The target is the putative monovalent cation/H+ antiporter subunit E from Corynebacterium.

Target sequence: MNALIYIPWLIKEIVVSSVSLAASALRPRTGFDPVVVAYPLRVSSQWQMFWFSTSITVTPGTLSLGFRAPVEPGAPTTLLVQAVHGSDQREVIEGLADMEARLAPSVKGQELELAENYYWRVK

Starting nanobody, numbered sequentially along the chain rather than by an antibody scheme: QVQLQESGGGLVQAGGSLRLSCAASGSTDGINYMGWYRQAPGKQREFVAISEIGGTDYAGSVKGRFTISRDNAKNTVYLQMNSLEPEDTAVYYCNVDTLYGDYWGQGTQVTVSA

Computed backbone of the complex, before any changes:
């Protein structure tokens, strides 16, 4: 992680997400469709995992719920993430993948190992 | 908007060398890093090398054989590939990351014959 590059980007994401969440909260309905996703990590360093989880939680509208150990040797560690605007769970996954790649450019281009049951709705 | 022009690919025998270039033009203010990725037929695109403010990094499979360098005045990144092996055969893509966007070149073919 290069903090001089990543931190300004993260601040921008926090601002954009804050505005989006505020706009949704002013609507009579819609915009809130919570989902939990099982995000298969491409990073393996504890330091990278820490910063990724922290970045998610400080970004309004997403919350890191915890890590799940690999189901078998060689499988990815999974990070459970709740998103308040989860109407399209694929967009949630794509946003998380972008954040991970900006944190750790070496994983850019790797396909995510998504499970078939990678998401579930919260209410 | 950033435009990327890659060059330097081609056919080379195993043990040979090639040098790839990628020149960035357009709105080049705020480039965070420049790097190289490659995609072999039937495989996923994989990381090769990156040049950023903190230095350089390489994929384990190319470390010691490939060298990335950058000319900030020309917004150009180079990949010197030595001791090429048939396994290095792929399309090599230049990547430029900025605060607002991620940009990819068109790719240049590198073929290493046994």
């Amino acid at each position: 992680m290069n903090a001089l590059i990543y931190i300004p980007w993260l601040i921008k994401e926090i601002v954009v997400s804050s505005v989006s969440l505020a706009a949704s909260a002013l609507r009579p309905r819609t915009g809130f469709d919570p989902v939990v996703v099982a995000y298969p990590l491409r990073v393996s360093s504890q330091w990278q995992m820490f910063w990724f989880s922290t970045s998610i939680t400080v970004t309004p509208g997403t919350l890191s719920l915890g890590f799940r150990a690999p189901v078998e040797p060689g499988a990815p560690t999974t990070l459970l993430v709740q998103a308040v605007h989860g109407s399209d769970q694929r967009e949630v996954i794509e946003g998380l993948a972008d954040m991970e790649a900006r944190l750790a450019p070496s994983v850019k281009g790797q396909e995510l190992e998504l499970a078939e049951n990678y998401y579930w709705r919260v209410k | 908007q950033v435009q990327l022009q890659e060059s330097g690919g081609g056919l080379v025998q195993a043990g040979g060398s090639l040098r790839l270039s990628c020149a960035a033009s357009g709105s080049t203010d705020g480039i965070n890093y420049m790097g190289w990725y490659r995609q072999a037929p039937g495989k996923q695109r994989e990381f090769v090398a990156i040049s950023e403010i903190g230095g350089t990094d390489y994929a384990g499979s190319v470390k010691g054989r490939f060298t990335i360098s950058r000319d900030n005045a020309k917004n150009t990144v180079y990949l010197q590939m030595n001791s090429l092996e048939p396994e290095d055969t792929a399309v090599y893509y230049c990547n430029v990351d900025t605060l607002y966007g991620d940009y990819w070149g068109q790719g240049t073919q590198v073929t290493v014959s046994a």

Every structure and effect on binding described here comes from a prediction model, so each is a plausible estimate and none is a measurement.

## Variant 1: G101S

G101S is predicted to strengthen binding and becomes the current lead. This CDR3 position only grazes the target's Arg102, whether it holds glycine or serine. Elsewhere, the binder's Ile53 gains a backbone hydrogen bond to target Asn2, while its Gln44 loses one to the backbone of target Glu111. The local contacts do not explain the gain, though serine may steady the loop, being less flexible than glycine.

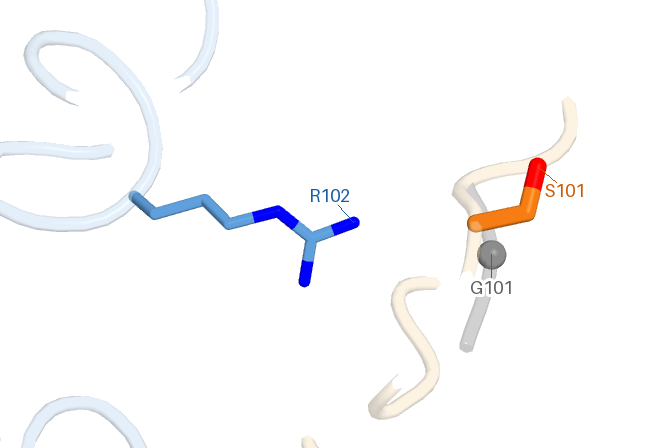
G101S beside target Arg102, with the old side chain in gray, the new one in orange and target residues in blue. Each close-up shows one of several predicted models, with close polar atoms joined by dashes; the description keeps to bonds found in a majority of the models.

## Variant 2: I53P+L99I

I53P+L99I scores above the current lead and replaces it. In CDR2, Pro53 keeps the backbone hydrogen bond to target Asn2 and adds contact with Ile5. In CDR3, Leu99 lay against target Trp9 and hydrogen-bonded through its backbone to Arg102. Ile99 instead meets Trp9 and Lys12, with both packing and backbone hydrogen bonds. A closer fit to this target helix may help, but either mutation could be responsible.

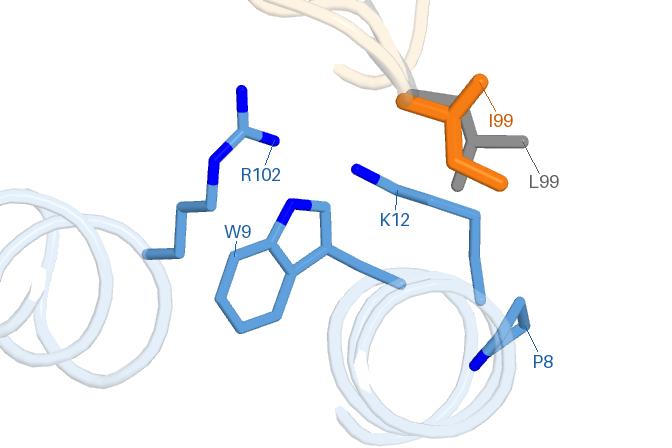
L99I with target Pro8, Trp9, Lys12 and Arg102.

## Variant 3: Y100H+S101K

Y100H+S101K is predicted to be tolerated, with no clear gain, so the current lead stays. The binder's Tyr100 only skimmed target Lys12 and Arg102, whereas His100 makes a backbone hydrogen bond to Arg102. Lys101 remains as peripheral as the serine was. Neither new side chain finds a firm partner, which may be why little changes.

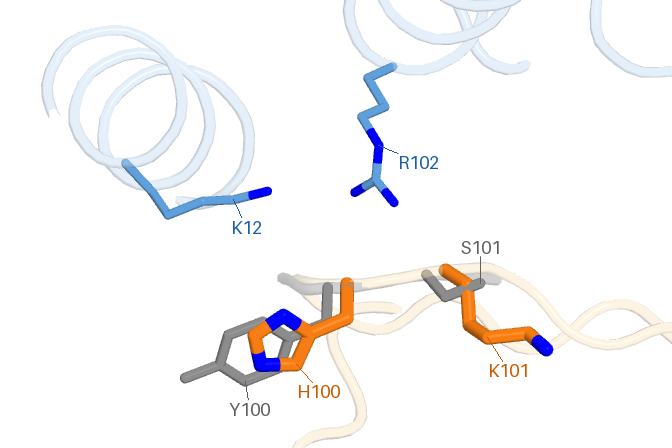
Y100H+S101K near target Lys12 and Arg102.

## Variant 4: I50L+P53I+Y100W

I50L+P53I+Y100W is predicted to bind better, and all three mutations are carried forward. Leu50 in CDR2 rests on target Pro105, as isoleucine did. Position 53 returns to its original isoleucine, keeping the backbone bond to target Asn2 but giving up Ile5, which the binder's Glu52 now touches. Trp100 settles against target Lys12, which tyrosine hardly reached. A broad indole ring suits the hydrocarbon stem of a lysine, although this variant alone cannot assign the credit.

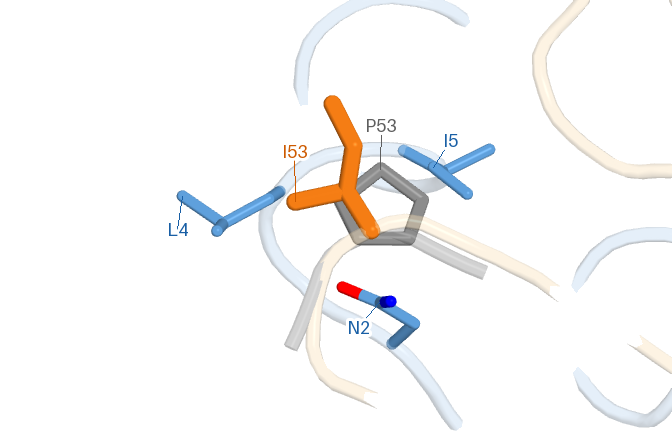
P53I with target Asn2, Leu4 and Ile5.

## Variant 5: T98Y+I99R

T98Y+I99R is predicted to weaken binding sharply and is dropped. Thr98 made a backbone hydrogen bond to target Arg102, and Ile99 held Trp9 and Lys12. Neither replacement keeps a lasting contact. The binder's Asp97 also loses its salt bridges to target Arg102 and Lys108, while Trp100 picks up Pro8, Trp9 and Arg102. The loop appears to rearrange, perhaps because tyrosine is too bulky or because arginine is unwelcome near the target's positive charges.

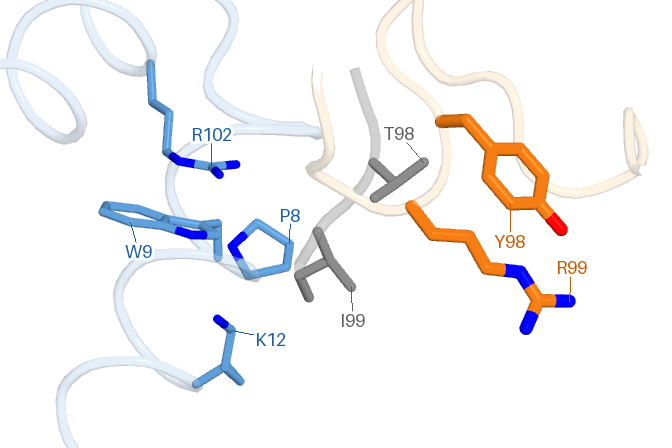
T98Y+I99R with target Pro8, Trp9, Lys12 and Arg102.

## Variant 6: L50M

L50M scores below the current lead and is set aside. Methionine still touches target Pro105, but other contacts disappear: the binder's Tyr33 hydrogen bond to Lys108, its Asp97 salt bridge to Arg102 and its Gln44 packing against Glu111. Both side chains are hydrophobic, so shape is the likelier explanation. Branched leucine may seat the proline ring better than long, flexible methionine.

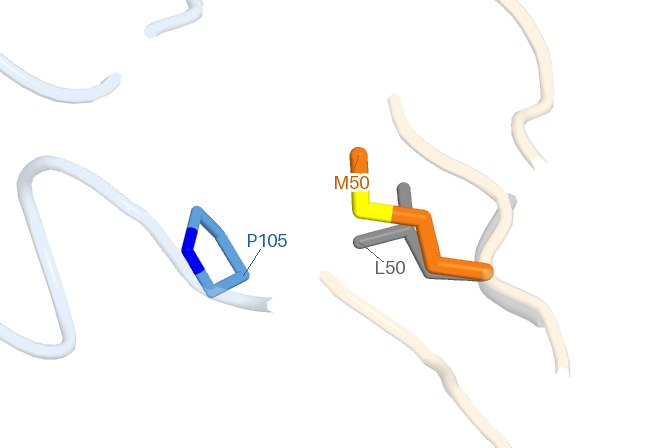
L50M beside target Pro105.

## Variant 7: N32P+Y33L+D97Y

N32P+Y33L+D97Y is predicted to bind far worse, leaving the current lead in place. In CDR1, Pro32 keeps asparagine's contact with target Ile5, while Leu33 meets Ile5 in place of tyrosine's partners, Pro105 and Lys108. In CDR3, Tyr97 lies against target Arg102 and Lys108 and hydrogen-bonds to the latter, but cannot reproduce aspartate's salt bridges. Losing a negative charge between these basic residues is a plausible cause, though the three mutations are not separated here.

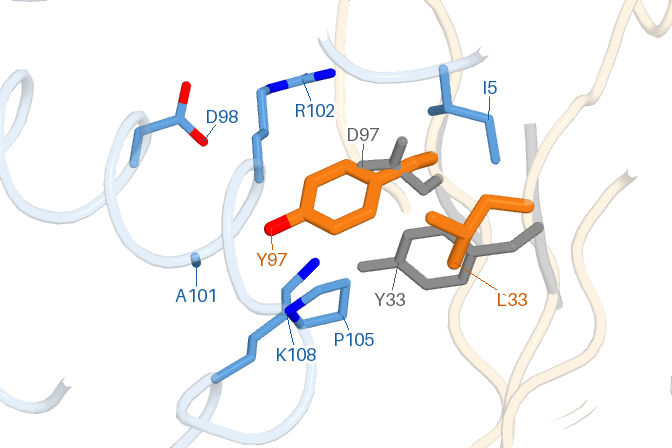
Y33L and D97Y with target Ile5, Arg102, Pro105 and Lys108.

## Variant 8: N95I+S101W

N95I+S101W is predicted to be severely damaging and is discarded. The model cannot place this binder reliably, so there are no new contacts to read. In the current lead, Asn95 hydrogen-bonds to target Lys108, which an isoleucine side chain cannot do. Leaving that charged group short of a polar partner could be costly, as could a large tryptophan at the binder's peripheral position 101.

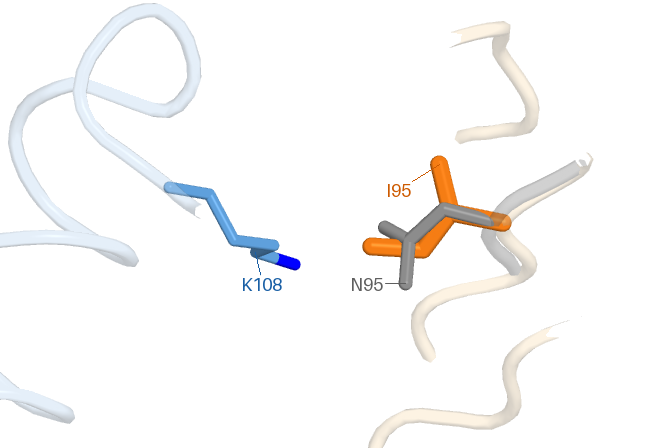
N95I near target Lys108, with the variant laid onto the current lead's pose.

## Variant 9: W100Y

Restoring tyrosine with W100Y is predicted to weaken binding, so tryptophan stays. Tyr100 loses the packing against target Lys12 and merely brushes Arg102, and the neighboring Ile99 loses its backbone hydrogen bond to Lys12. This single reversal isolates part of variant 4 and shows that the model prefers tryptophan here, probably because the larger ring reaches the target helix and helps hold the loop against it.

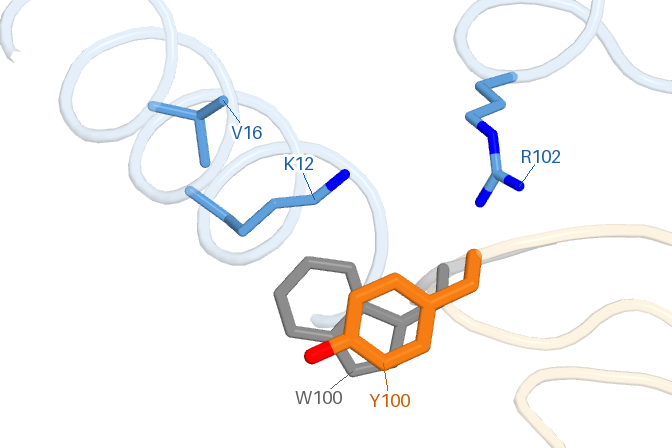
W100Y with target Lys12, Val16 and Arg102.

## Variant 10: Y33L

Y33L alone scores level with the current lead and is not adopted. Leucine keeps the contact with target Pro105 but lacks tyrosine's hydrogen bond to Lys108. The binder's Ser101 gains a backbone bond to target Arg102, while Asp97 loses its salt bridge to that residue. The tyrosine hydroxyl therefore seems dispensable, and Y33L by itself is unlikely to account for variant 7.

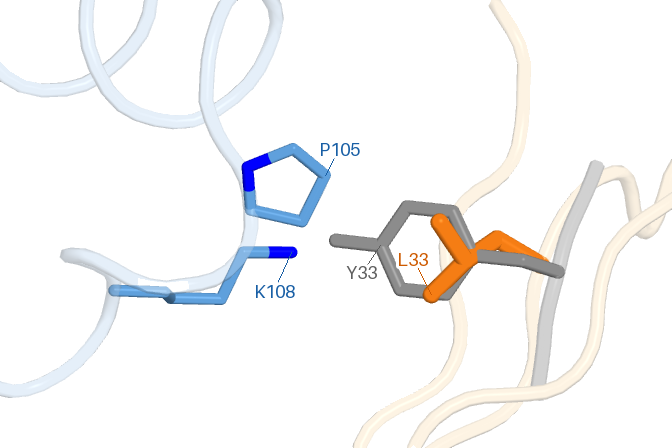
Y33L with target Pro105 and Lys108.

## Variant 11: E52Y+I53N+I99L

E52Y+I53N+I99L leaves predicted binding essentially unchanged, and the current lead is kept. Tyr52 covers target Asn2 and Ile5 without glutamate's hydrogen bond to Asn2, and Asn53 retains only a glancing contact with Asn2. Leu99 reproduces isoleucine's packing and backbone bonds with target Trp9 and Lys12. Either branched aliphatic residue seems to fit there, although gains and losses among the three mutations could cancel.

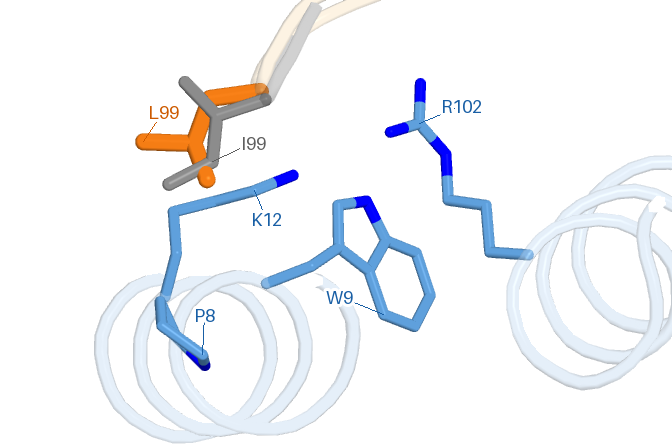
I99L with target Pro8, Trp9, Lys12 and Arg102.

## Variant 12: D102R

D102R scores far below the current lead and is rejected. The binder's Asp102, in CDR3, formed a salt bridge with target Lys108. With arginine in its place, the model finds no dependable arrangement of the complex. The mutation brings a long, positive side chain close to the target's Lys108 and Arg102, so repulsion, crowding or both are likely causes.

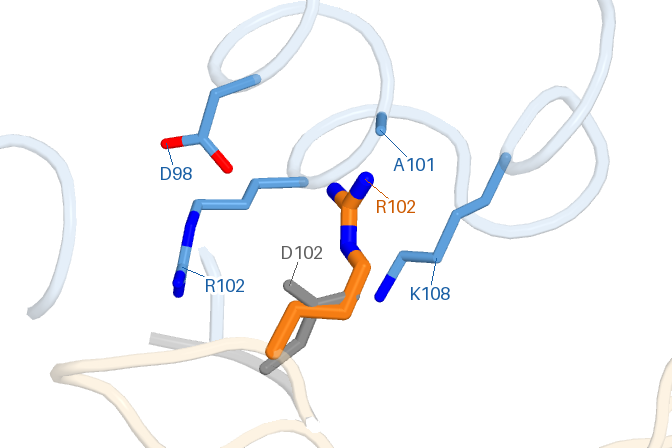
D102R near target Asp98, Arg102 and Lys108, with the variant laid onto the current lead's pose.

## Variant 13: T98K+D102Y

T98K+D102Y is predicted to bind much worse and is not kept. Lys98 preserves threonine's backbone hydrogen bond to target Arg102, while Tyr102 leans on target Lys108 where aspartate made a salt bridge. The binder's Trp100 also reaches target Val16. Contacts largely survive, but the pair adds bulk and makes CDR3 more positive beside a basic patch. Either effect could matter.

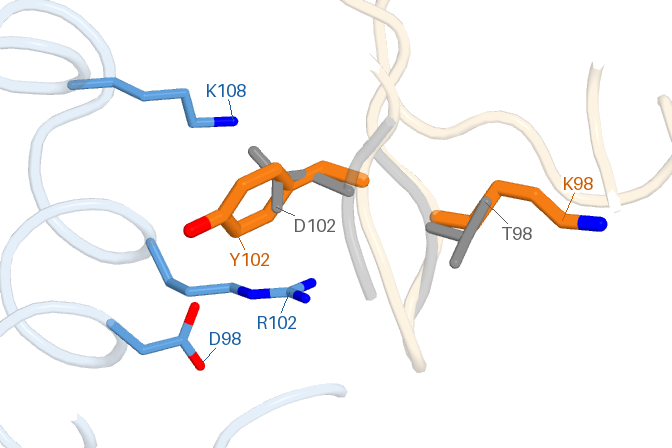
T98K+D102Y with target Asp98, Arg102 and Lys108.

## Variant 14: L50T+D102R

L50T+D102R is predicted to weaken binding greatly, and the current lead stands. No trustworthy complex emerges. Threonine offers less hydrophobic surface for target Pro105 than leucine, and arginine again replaces an acidic partner of target Lys108. Since D102R has a similar effect alone, this variant says little about threonine at position 50.

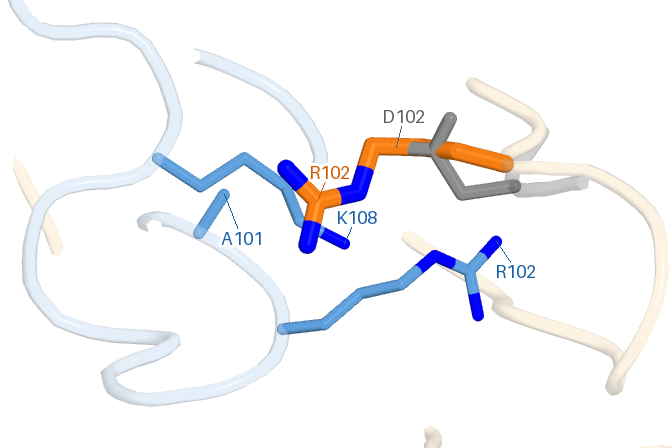
D102R near target Ala101, Arg102 and Lys108, with the variant laid onto the current lead's pose.

## Variant 15: D97T+D102Q

D97T+D102Q is predicted to be highly damaging and goes no further. The binder's placement is too uncertain to reveal new contacts. Asp97 paired with target Arg102 and Lys108, and Asp102 with Lys108, but the replacements are neutral. The result suggests that this patch needs some negative charge opposite it, without showing which aspartate matters more.

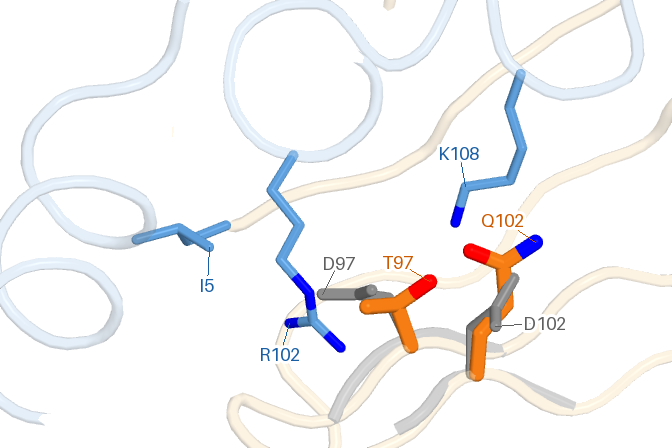
D97T+D102Q near target Arg102 and Lys108, with the variant laid onto the current lead's pose.

## Variant 16: Y33W+T98E+W100M

Y33W+T98E+W100M scores well below the current lead and is dropped. Trp33 spans target Pro105 and Lys108 without tyrosine's hydrogen bond, Glu98 keeps the backbone bond to target Arg102, and Met100 still touches Lys12. These modest contact changes do not explain so large a fall. Removing the favored Trp100 may contribute, as may larger side chains at 33 and 98.

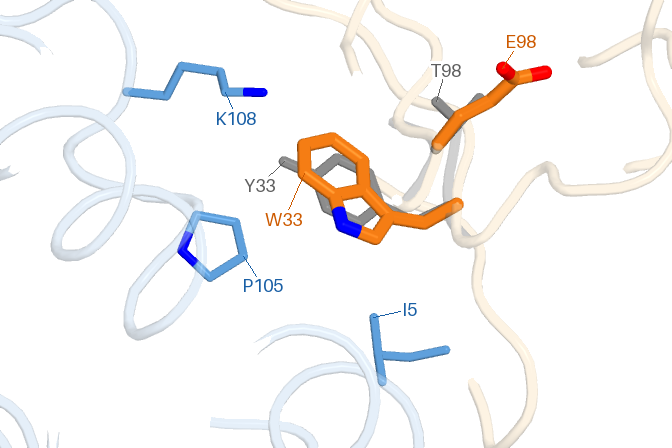
Y33W+T98E with target Ile5, Pro105 and Lys108.

## Variant 17: I53T+S101Y

I53T+S101Y is predicted to bind worse, so neither mutation is retained. Thr53 loses isoleucine's backbone hydrogen bond to target Asn2 and has no persistent partner. Tyr101, despite its size, only skirts target Arg102, though the binder's Trp100 gains Val16. The cost might come from a looser CDR2 or from unused bulk in CDR3. Variant 11 lost the same bond without a net penalty, so that loss may not be the explanation.

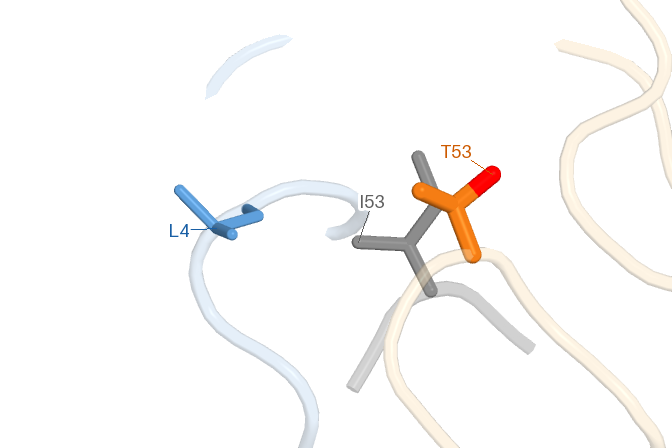
I53T beside target Leu4.

## Variant 18: Y33F+D102T

Y33F+D102T is predicted to be advantageous and becomes the current lead. Phe33 gives up the hydrogen bond to target Lys108 and lies against both Pro105 and Lys108. Thr102 trades aspartate's salt bridge for faint contacts with target Asp98, Arg102 and Lys108. The binder's Asp97 keeps its bridge to Lys108 but loses the one to Arg102. Meanwhile, Trp100 gains target Val16, Trp104 gains Gly109, and Ser101 forms a backbone bond to Arg102.

Better packing may outweigh the lost polar contacts, though neither mutation is tested alone. Evidently the binder's position 102 need not be acidic in this setting.

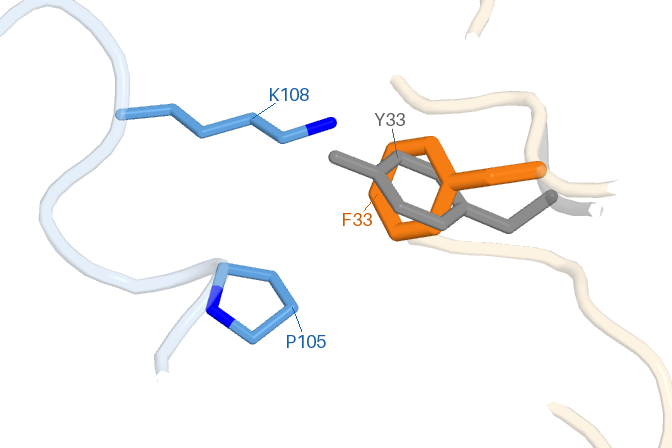
Y33F with target Pro105 and Lys108.

## Variant 19: F33D+I99H

F33D+I99H is predicted to weaken binding markedly and is not adopted. Asp33 loses phenylalanine's contact with target Pro105 and scarcely reaches Lys108, despite its complementary charge. His99 keeps the backbone bonds to target Trp9 and Lys12, but lies against Pro8 and Trp9 rather than Trp9 and Lys12. Both mutations replace hydrophobic side chains with polar ones, and the lost cover over Pro105 is a reasonable suspect.

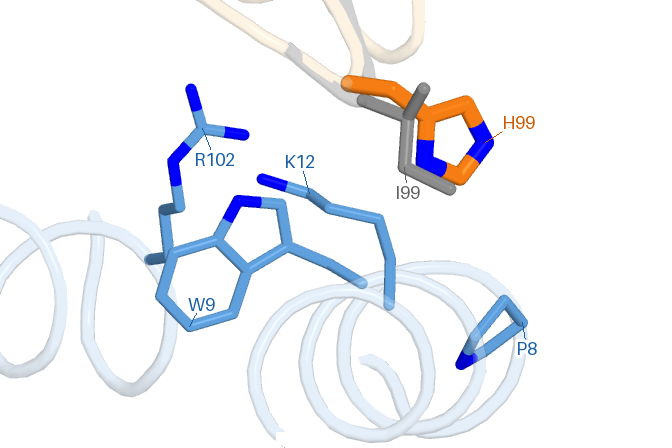
I99H with target Pro8, Trp9, Lys12 and Arg102.

## The final design

Variant 18 is the best overall. It carries Y33F+I50L+L99I+Y100W+G101S+D102T and is predicted to bind far better than the starting nanobody, with a confidently modelled interface.

Final sequence: QVQLQESGGGLVQAGGSLRLSCAASGSTDGINFMGWYRQAPGKQREFVALSEIGGTDYAGSVKGRFTISRDNAKNTVYLQMNSLEPEDTAVYYCNVDTIWSTYWGQGTQVTVSA

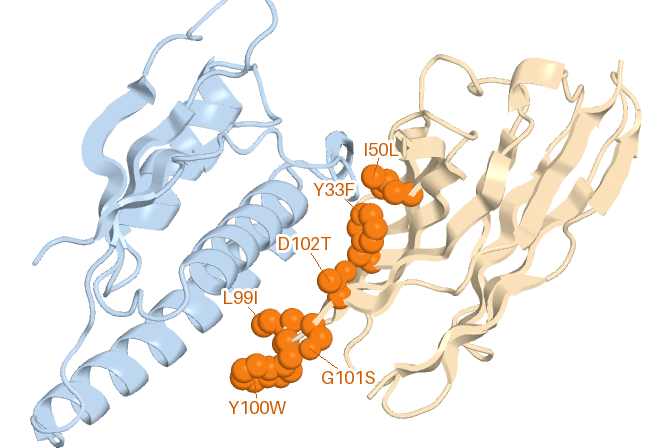
The whole final complex, with the target in pale blue, the binder in pale orange and side chains that differ from the start as orange spheres.

## What this target wants from a binder

The predictions favor surrounding target Lys108 with both polar and aromatic partners. The binder's Asp97 supplies a negative charge and Asn95 a hydrogen bond, while Phe33, Tyr37 and Trp104 lie against the lysine. Every variant replacing Asn95 or Asp97 scores far lower, although each also carries other mutations.

Target Pro105 favors hydrophobic cover, with phenylalanine, tyrosine or leucine at binder position 33, and leucine over methionine at 50. The target helix bearing Trp9, Lys12 and Val16 favors isoleucine or leucine at binder position 99 and tryptophan at 100. Compact residues look safest nearby: Thr98 and Ser101 bond to target Arg102 through their backbones, and threonine is accommodated at 102.

At the edges, the binder's Asn32, Glu52 and Ile53 meet the target's N-terminal residues, where 52 and 53 allow some variation. Framework Gln44, Arg45 and Phe47 extend the interface along target Ser106 and Gly109 to Glu111, but are never mutated.

The predictions argue against arginine at binder position 102 and against removing both CDR3 aspartates. Less directly, they disfavor large side chains at 98, aromatic bulk at 101, and charged or strongly polar residues in place of the hydrophobic ones at 33 and 99.